# Side-chain changes in a minibinder against a DUF4142 domain protein

The surface covered by the binder on its target, a DUF4142 domain-containing protein from Flavobacteriales, consisted of a helical face and a neighboring loop. The helices presented small hydrophobic side chains among many lysines, while the loop offered both nonpolar side chains and exposed backbone.

Target sequence: MKLMLSLLAAFVMFFQSSDLEALRDSYAVANQSKENAKNFIEIADKKTSSDPVISGYKAAAKVLEAKVSTEGKRKSLVKTGATSLESLIKSNPNNTELRLIRLSVQENVPKIVGYHKNLKEDKEFVLSNYSKQNAALKSYIKKFAAQSKTMTAAEKATLK

Starting sequence of the 63-residue minibinder: MEEKYTLEELEEALKELEEAEKELVKAMKPLGPAGEEVVKDFRDATGDTYIELVLAIMEKEAQ

The predicted pose of the binder on its target:
């Protein structure tokens, strides 16, 4: 009994780690082309998990889907994705990767009407909590920072 | 920070963008695949602005 439960737990943890890697890798390049955006959306759509971070990537995928949608569903996609992401952050206020996801969503929206309320807050949260993260997430945060419009060169240099 | 636009102004901007797309789709329909490509390019060029407008409206509605 205990051995079977331990093997099941290790199997579940392996799948969750693999899911996050796929989501991070595809999201990191999602804004570089429509093809990359569609690939991330497809990967995120296939994931099912209670992990709030996986749900955060699925929420970001809904917002991004509005950009490539050819239907009159753009408004509902943005509303659903943005509402889900805010709920996830509210329920998991100390989760650094959820803050990184919101930072990414807001960085990739133009600043025509000034909607960028959380850019500074989320940037500062990610920077101040970077050293506490595991190696995989640290590597991903550095990859994000290389392309970040919000982080300064000095701030990027602090990510070792 | 100072509010740049009212909820009404944001809603009107979103409505104007939606109407522009609708009129473009209508105008491009007779051109078949060439018209579809023009509509696709319009959506690609305006998609990020559309997202920003919806997010800004949501923020104002939550206040």
């Amino acid at each position: 009994m205990k051995l079977m439960l331990s093997l099941l737990a290790a199997f579940v943890m392996f799948f969750q780690s693999s899911d996050l890697e796929a989501l991070r890798d595809s999201y990191a390049v999602a804004n570089q082309s429509k093809e990359n955006a569609k690939n991330f959306i497809e990967i995120a759509d296939k994931k099912t998990s209670s992990d709030p971070v996986i749900s955060g990537y699925k929420a970001a995928a809904k917002v991004l889907e509005a950009k490539v949608s050819t239907e009159g569903k753009r408004k509902s996609l943005v509303k659903t994705g943005a509402t889900s992401l805010e709920s996830l952050i509210k329920s998991n206020p100390n989760n650094t990767e959820l803050r990184l996801i919101r930072l990414s969503v807001q960085e990739n929206v133009p600043k025509i009407v000034g909607y960028h309320k959380n850019l500074k807050e989320d940037k500062e949260f990610v920077l101040s909590n970077y050293s506490k993260q595991n190696a995989a997430l640290k590597s991903y945060i550095k990859k994000f920072a290389a392309q970040s419009k919000t982080m300064t060169a000095a701030e990027k240099a602090t990510l070792k | 920070m100072e509010e740049k636009y009212t909820l009404e102004e944001l809603e009107e901007a979103l409505k104007e963008l939606e109407e522009a797309e609708k009129e473009l789709v209508k105008a491009m329909k007779p051109l078949g695949p060439a018209g579809e490509e023009v509509v696709k390019d319009f959506r690609d060029a305006t998609g990020d602005t559309y997202i920003e407008l919806v997010l800004a409206i949501m923020e104002k509605e939550a206040q």

All structures and binding outcomes described here were computed rather than measured. The binder's second helix made most of the contacts, reaching target Lys34, the stretch from Ala66 to Ala82, and the loop from Val109 to Lys117. Each candidate was made from, and compared with, the best design so far, called the parent.

## The second helix and the target loop

G47Y+E59K likely disfavored complex formation to a large degree. In the parent, binder Gly47 had only grazed target Arg74, and binder Glu59 had rested against target Tyr115 and Lys117. The candidate could not be placed reliably on the target. Crowding by the tyrosine and repulsion between the new lysine and Lys117 were both plausible, but their effects could not be separated.

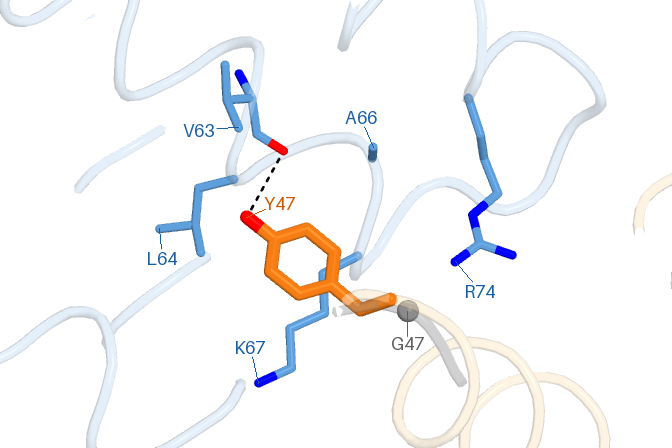
G47Y near target Ala66, Lys67 and Arg74, with the old residue in gray, the new side chain in orange and target residues in blue. These views use one predicted model apiece and draw its polar contacts as dashes; the text follows the consensus of the predictions, so the two can differ.

Following D48G, the complex with the target was predicted to be more stable. Binder Asp48 had lain against target Lys67 and Pro110, forming a salt bridge with the lysine, whereas glycine made only glancing contact. Binder Ile51 gained packing against target Val63, and binder Arg43 lost its packing against target Arg74. Removing the side chain may have let the helix seat more closely, outweighing the lost salt bridge. This candidate became the parent.

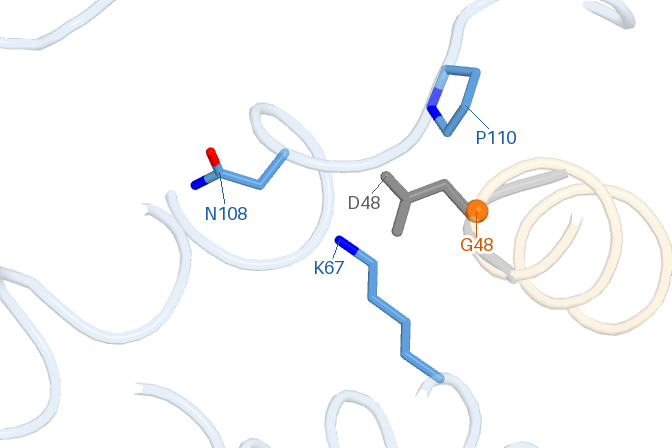
D48G beside target Lys67, Asn108 and Pro110.

With E52F, the predicted affinity of the binder for the target fell sharply. Binder Glu52 had lain along the target loop from Val109 to Val113, hydrogen bonding to the backbone of Ile112, Val113 and Gly114. A phenyl ring cannot make those bonds, which may explain why no dependable binding mode emerged.

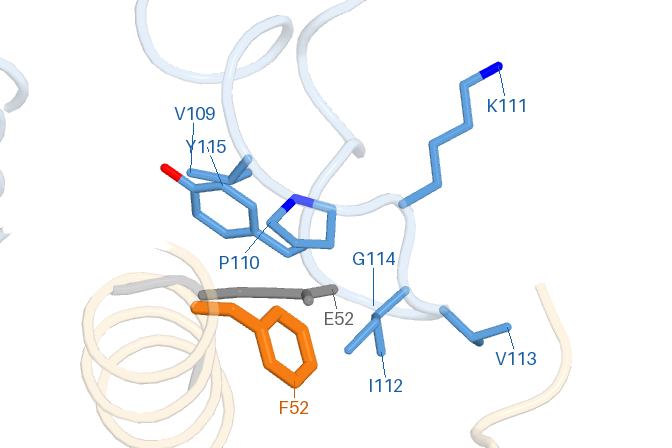
E52F at the target loop from Val109 to Tyr115.

Y5W+L53E likely weighed heavily against complex formation. Binder Tyr5, in the N-terminal loop, had leaned on target Val113, which binder Leu53 had just reached from the second helix. The candidate's position on the target was uncertain. Either the larger ring or the new charge could have disturbed this nonpolar cluster.

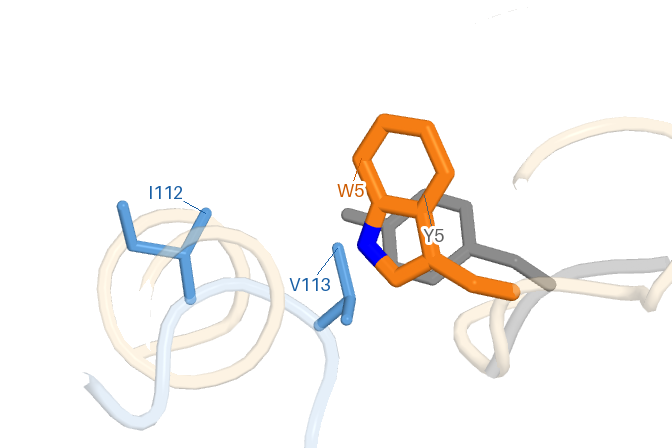
Y5W near target Ile112 and Val113, with the candidate laid onto the parent's pose.

## Nonpolar contacts and their surroundings

Following I51E, the modelled complex was far less stable. Binder Ile51 had occupied the middle of the interface, among target Val63, Ala66, Lys67 and Val78, and the glutamate version gave no convincing complex. Stripping water from a carboxylate in this largely hydrophobic patch probably cost more than the nearby lysine could repay.

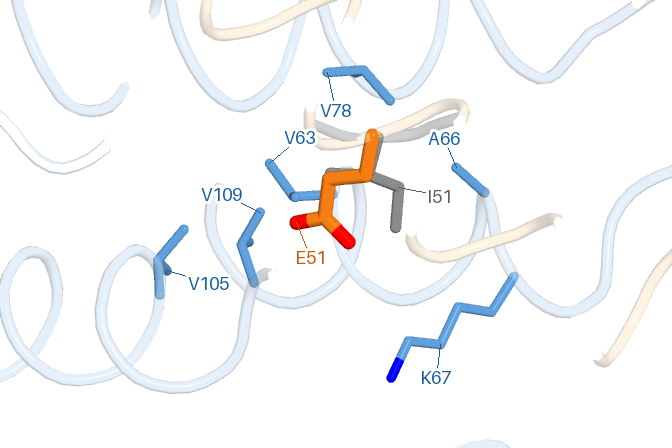
I51E superposed on the parent's pose, among target Val63, Ala66, Lys67 and Val78.

With L10K, the computed affinity fell. Binder Leu10, on the first helix, had packed against target Val113, which the lysine only brushed. Binder Leu53 now pressed on that valine, but binder Ile51 lost its contact with target Val63. A charged side chain appeared to cover Val113 less well than leucine did.

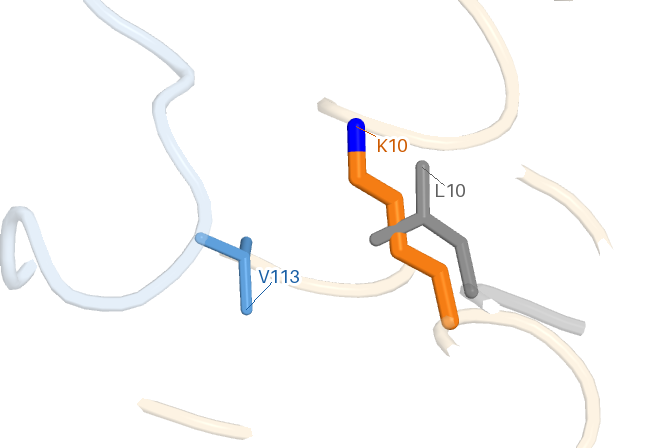
L10K next to target Val113.

I51L likely disfavored complex formation strongly. No trustworthy arrangement replaced the contacts of binder Ile51 with target Val63, Ala66, Lys67 and Val78. Leucine matches isoleucine in size and is similarly hydrophobic, but it branches one carbon farther from the backbone. Together with I51E, this suggested that the site was sensitive to shape as well as polarity.

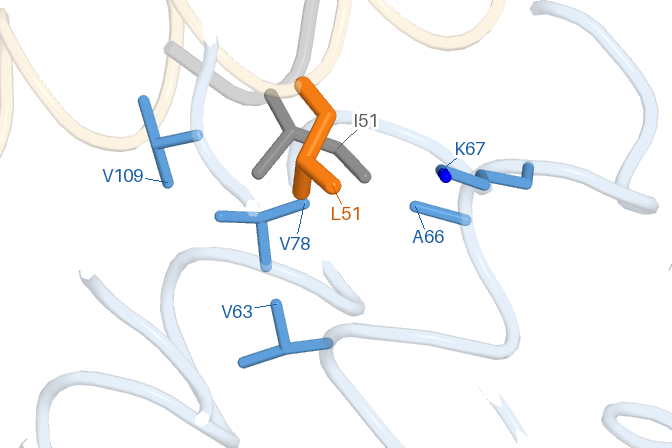
I51L among target Val63, Ala66, Lys67, Val78 and Val109.

Following G47D, the complex was predicted to be much less stable. Binder Gly47 had lightly touched target Lys67 and Arg74. Although both were potential partners for an aspartate, the candidate had no well-defined bound position. The helix may have passed too close to the target to admit a side chain here, a reading also consistent with G47Y+E59K.

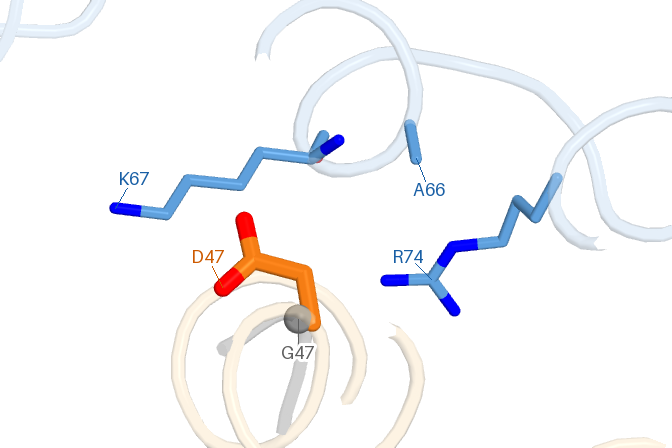
G47D laid onto the parent's pose, near target Ala66, Lys67 and Arg74.

With V54E, the expected affinity dropped steeply. Binder Val54, on the second helix, had sat against target Lys75 and Val78, and the candidate could not be docked with confidence. Placing a charge against the target valine probably outweighed any attraction to the lysine.

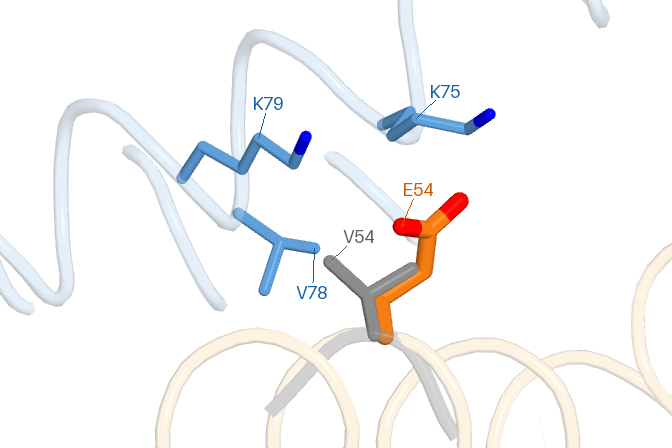
V54E overlaid on the parent's pose, facing target Lys75, Val78 and Lys79.

V54S likely hindered complex formation severely. Again, no reliable complex took the place of the one in which binder Val54 met target Lys75 and Val78. Because serine is small and neutral, charge alone could not explain both results at this position. Loss of the valine's nonpolar packing was the simpler inference.

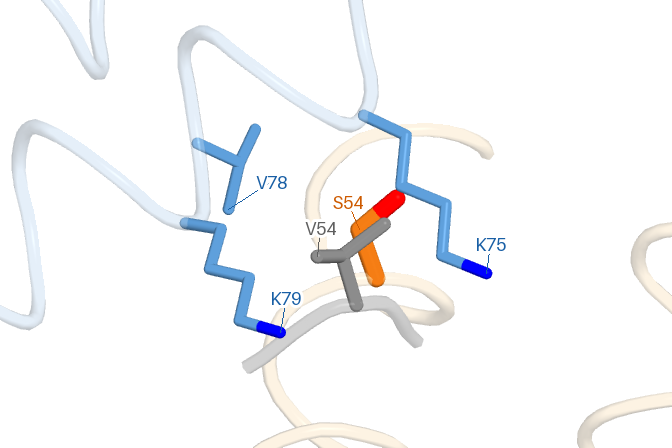
V54S facing target Lys75, Val78 and Lys79.

Following Y50E, the computed complex was far less stable. The ring of binder Tyr50 had lain against target Arg74 and Lys75, and with glutamate the binding geometry was unresolved. Arginine and lysine have long aliphatic stems, and here they seemed better matched by a broad ring than by an opposite charge.

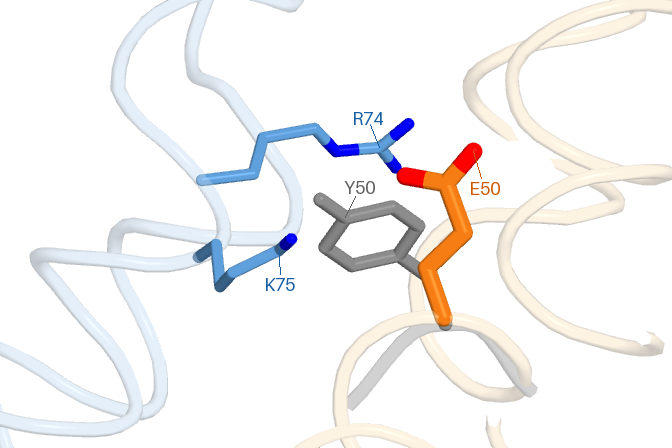
Y50E placed on the parent's pose, beside target Arg74 and Lys75.

## The loop backbone and the binder's N-terminus

With E52Q, the predicted affinity fell greatly. Binder Glu52 had hydrogen bonded to the backbone of target Ile112, Val113 and Gly114, and the similarly shaped glutamine produced no credible complex. Glutamine lacks the charge and replaces one acceptor oxygen with a donor group. The loop's backbone NH groups therefore appeared to favor a carboxylate specifically.

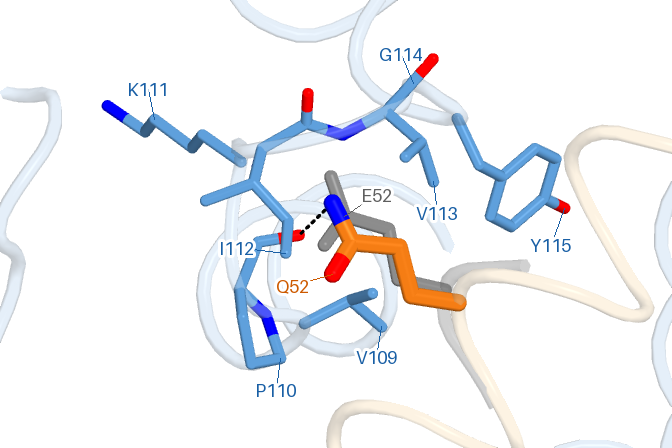
E52Q at the target loop, including Ile112, Val113 and Gly114.

M1R likely left complex formation about unaffected. Binder Met1 had made no persistent target contact, and arginine only skimmed target His116. The salt bridge from binder Glu18 to target Lys75 disappeared, as did the close approach of binder Glu21 to the like-charged target Glu71. The terminus seemed to matter little, and the change was not kept.

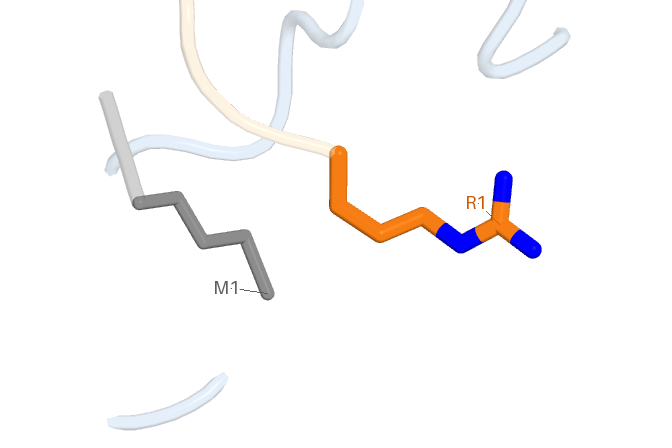
M1R with the parent binder laid onto the new pose and no target residue near enough to draw.

Following E52I, the modelled complex was much less stable. Isoleucine might have suited target Val109, Ile112 and Val113, but it could not reproduce the backbone hydrogen bonds of binder Glu52, and its placement remained uncertain. As with phenylalanine, hydrophobicity appeared to be no substitute.

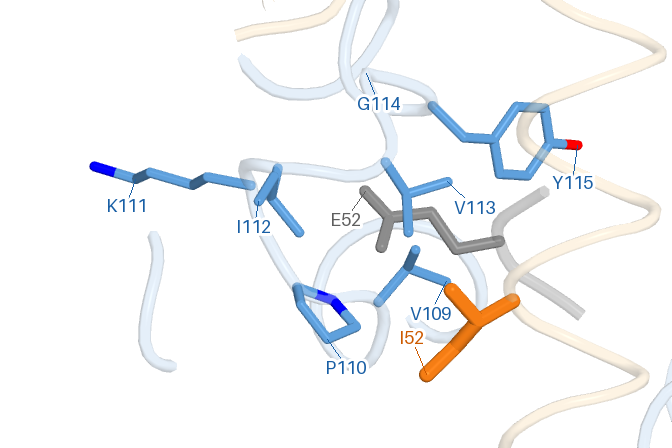
E52I alongside target residues Val109 to Tyr115.

## The first helix and the edges of the site

With E21Y+G48V, the computed affinity fell by a wide margin. Binder Glu21 had formed a salt bridge with target Arg74 while lying near target Glu71, and binder Gly48 had grazed target Lys67, Val109 and Pro110. No settled bound arrangement was obtained. Valine may have refilled the space cleared by D48G, although the loss of the salt bridge could also have contributed.

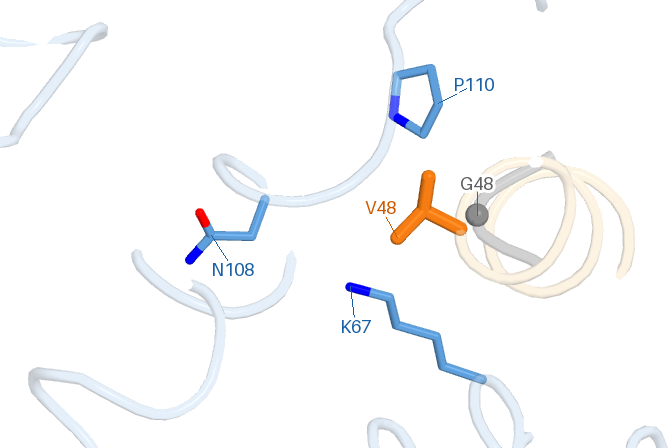
G48V beside target Lys67, Asn108 and Pro110.

A13M+E18W likely favored complex formation. On the binder's first helix, Ala13 had made no lasting target contact, whereas Met13 reached target Val113. Binder Trp18 gave up the glutamate's salt bridge with target Lys75 and had no steady partner in this model. Binder Glu52 also gained packing against target Tyr115 and a hydrogen bond to its backbone. Fuller engagement of the loop was a plausible cause, but neither change was tested alone. Both were carried into the new parent.

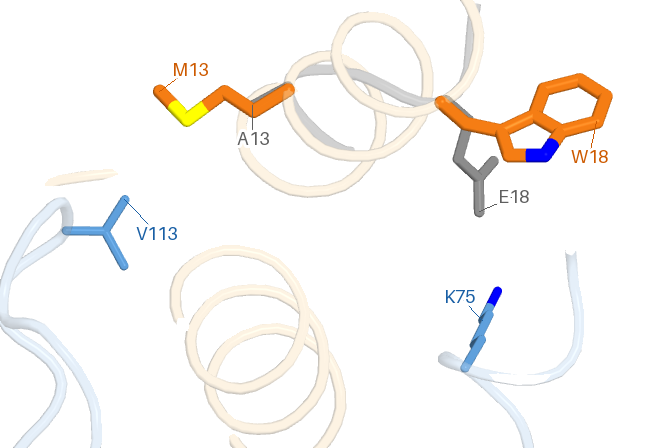
A13M+E18W with target Val113 and Lys75.

Following D44F, the complex was predicted to be far more stable. Binder Asp44, on the second helix, had formed a salt bridge with target Lys34. Phenylalanine instead spread across target Asn31, Gln32, Ser33, Lys34 and Lys67, and its backbone hydrogen bonded to that of Lys67. Salt bridges appeared from binder Glu37 to target Lys34 and from binder Glu11 to target Lys75, although binder Glu21 again approached target Glu71. The ring probably buried surface that aspartate had left open, while Lys34 still found an acidic partner. This candidate became the parent.

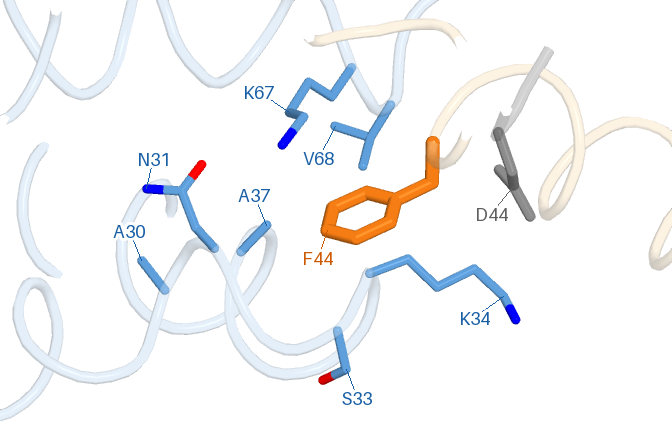
D44F among target Asn31, Ser33, Lys34 and Lys67.

## Along the target loop

With T49F+E59Y, the predicted affinity stayed about where it was. Binder Phe49 packed against target Ile112, which threonine had scarcely reached, while binder Tyr59 kept the glutamate's contact with target Lys117 but not with Tyr115. Elsewhere, gains included a hydrogen bond from binder Tyr50 to the backbone of target Lys75, and losses included the backbone bond between binder Phe44 and target Lys67. These shifts may have cancelled, and the parent was retained.

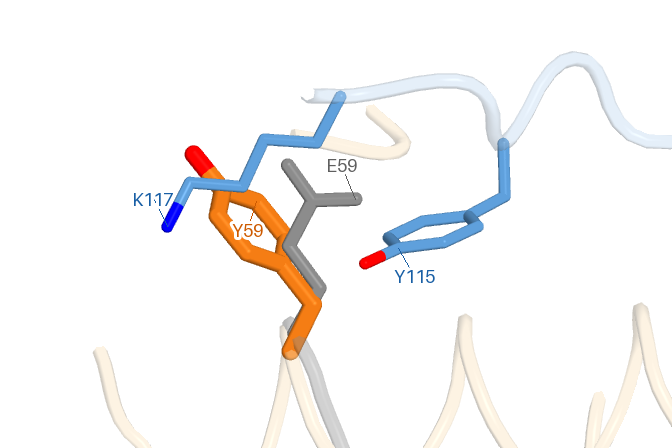
E59Y beside target Tyr115 and Lys117.

E52Y likely disfavored complex formation. Binder Glu52 had hydrogen bonded to the target backbone from Ile112 through Tyr115. Tyrosine touched target Val109, Val113 and His116 but kept only the bond to Val113, and binder Tyr5 and Leu10 lost their packing against that valine. The penalty was smaller than for the other replacements of Glu52, perhaps because the hydroxyl could still hydrogen bond or because this parent had more support elsewhere. The change was not kept.

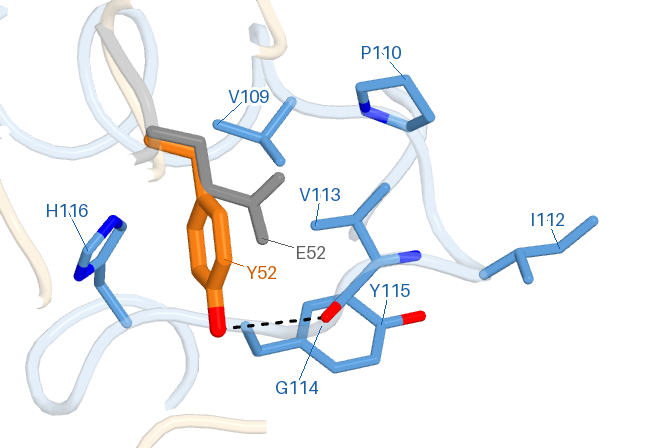
E52Y at the target loop, including Val109, Val113 and His116.

## The interface as a whole

The best design overall carried A13M+E18W+D44F+D48G and was predicted to bind far better than the starting design. Its interface was modelled with confidence, and in that final model binder Trp18 lay against target Glu71.

Final sequence: MEEKYTLEELEEMLKELWEAEKELVKAMKPLGPAGEEVVKDFRFATGGTYIELVLAIMEKEAQ

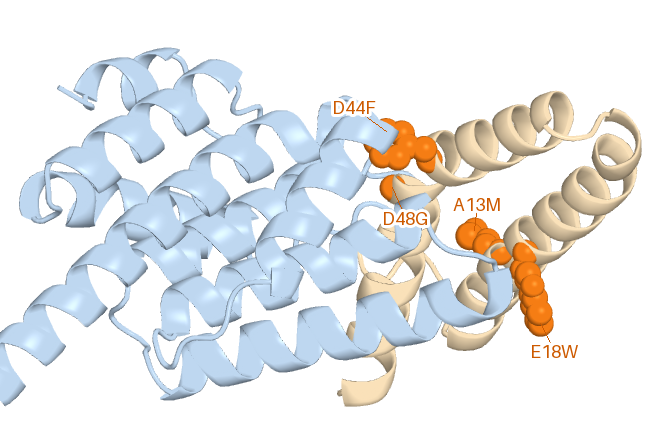
The final complex, with the target in pale blue, the binder in pale orange and the side chains that differ from the start as orange spheres.

The predictions favored a binder whose second helix carried the interface, with a carboxylate at position 52 to meet the target backbone from Ile112 to Tyr115. On the target's helical face they favored isoleucine at binder position 51, a nonpolar side chain such as valine at 54, and an aromatic ring at 50 against target Arg74 and Lys75. Glycine was preferred at binder positions 47 and 48, and phenylalanine at 44, beside target Asn31 to Lys34, gave the largest predicted gain. Hydrophobic cover for target Val113 was also favored, most clearly from binder Leu10 and possibly from Tyr5 and Met13.

The changes to avoid, according to the predictions, were replacing binder Glu52, even with glutamine, altering the branching of Ile51, adding side chains at 47 or 48, and making the nonpolar contacts polar. Despite the target's many lysines, acidic residues at binder positions 44, 47, 48, 50, 51 and 54 all fared worse than the favored neutral residues. In the best model, the center of the interface relied on close nonpolar fit and backbone hydrogen bonds, with salt bridges left to the rim.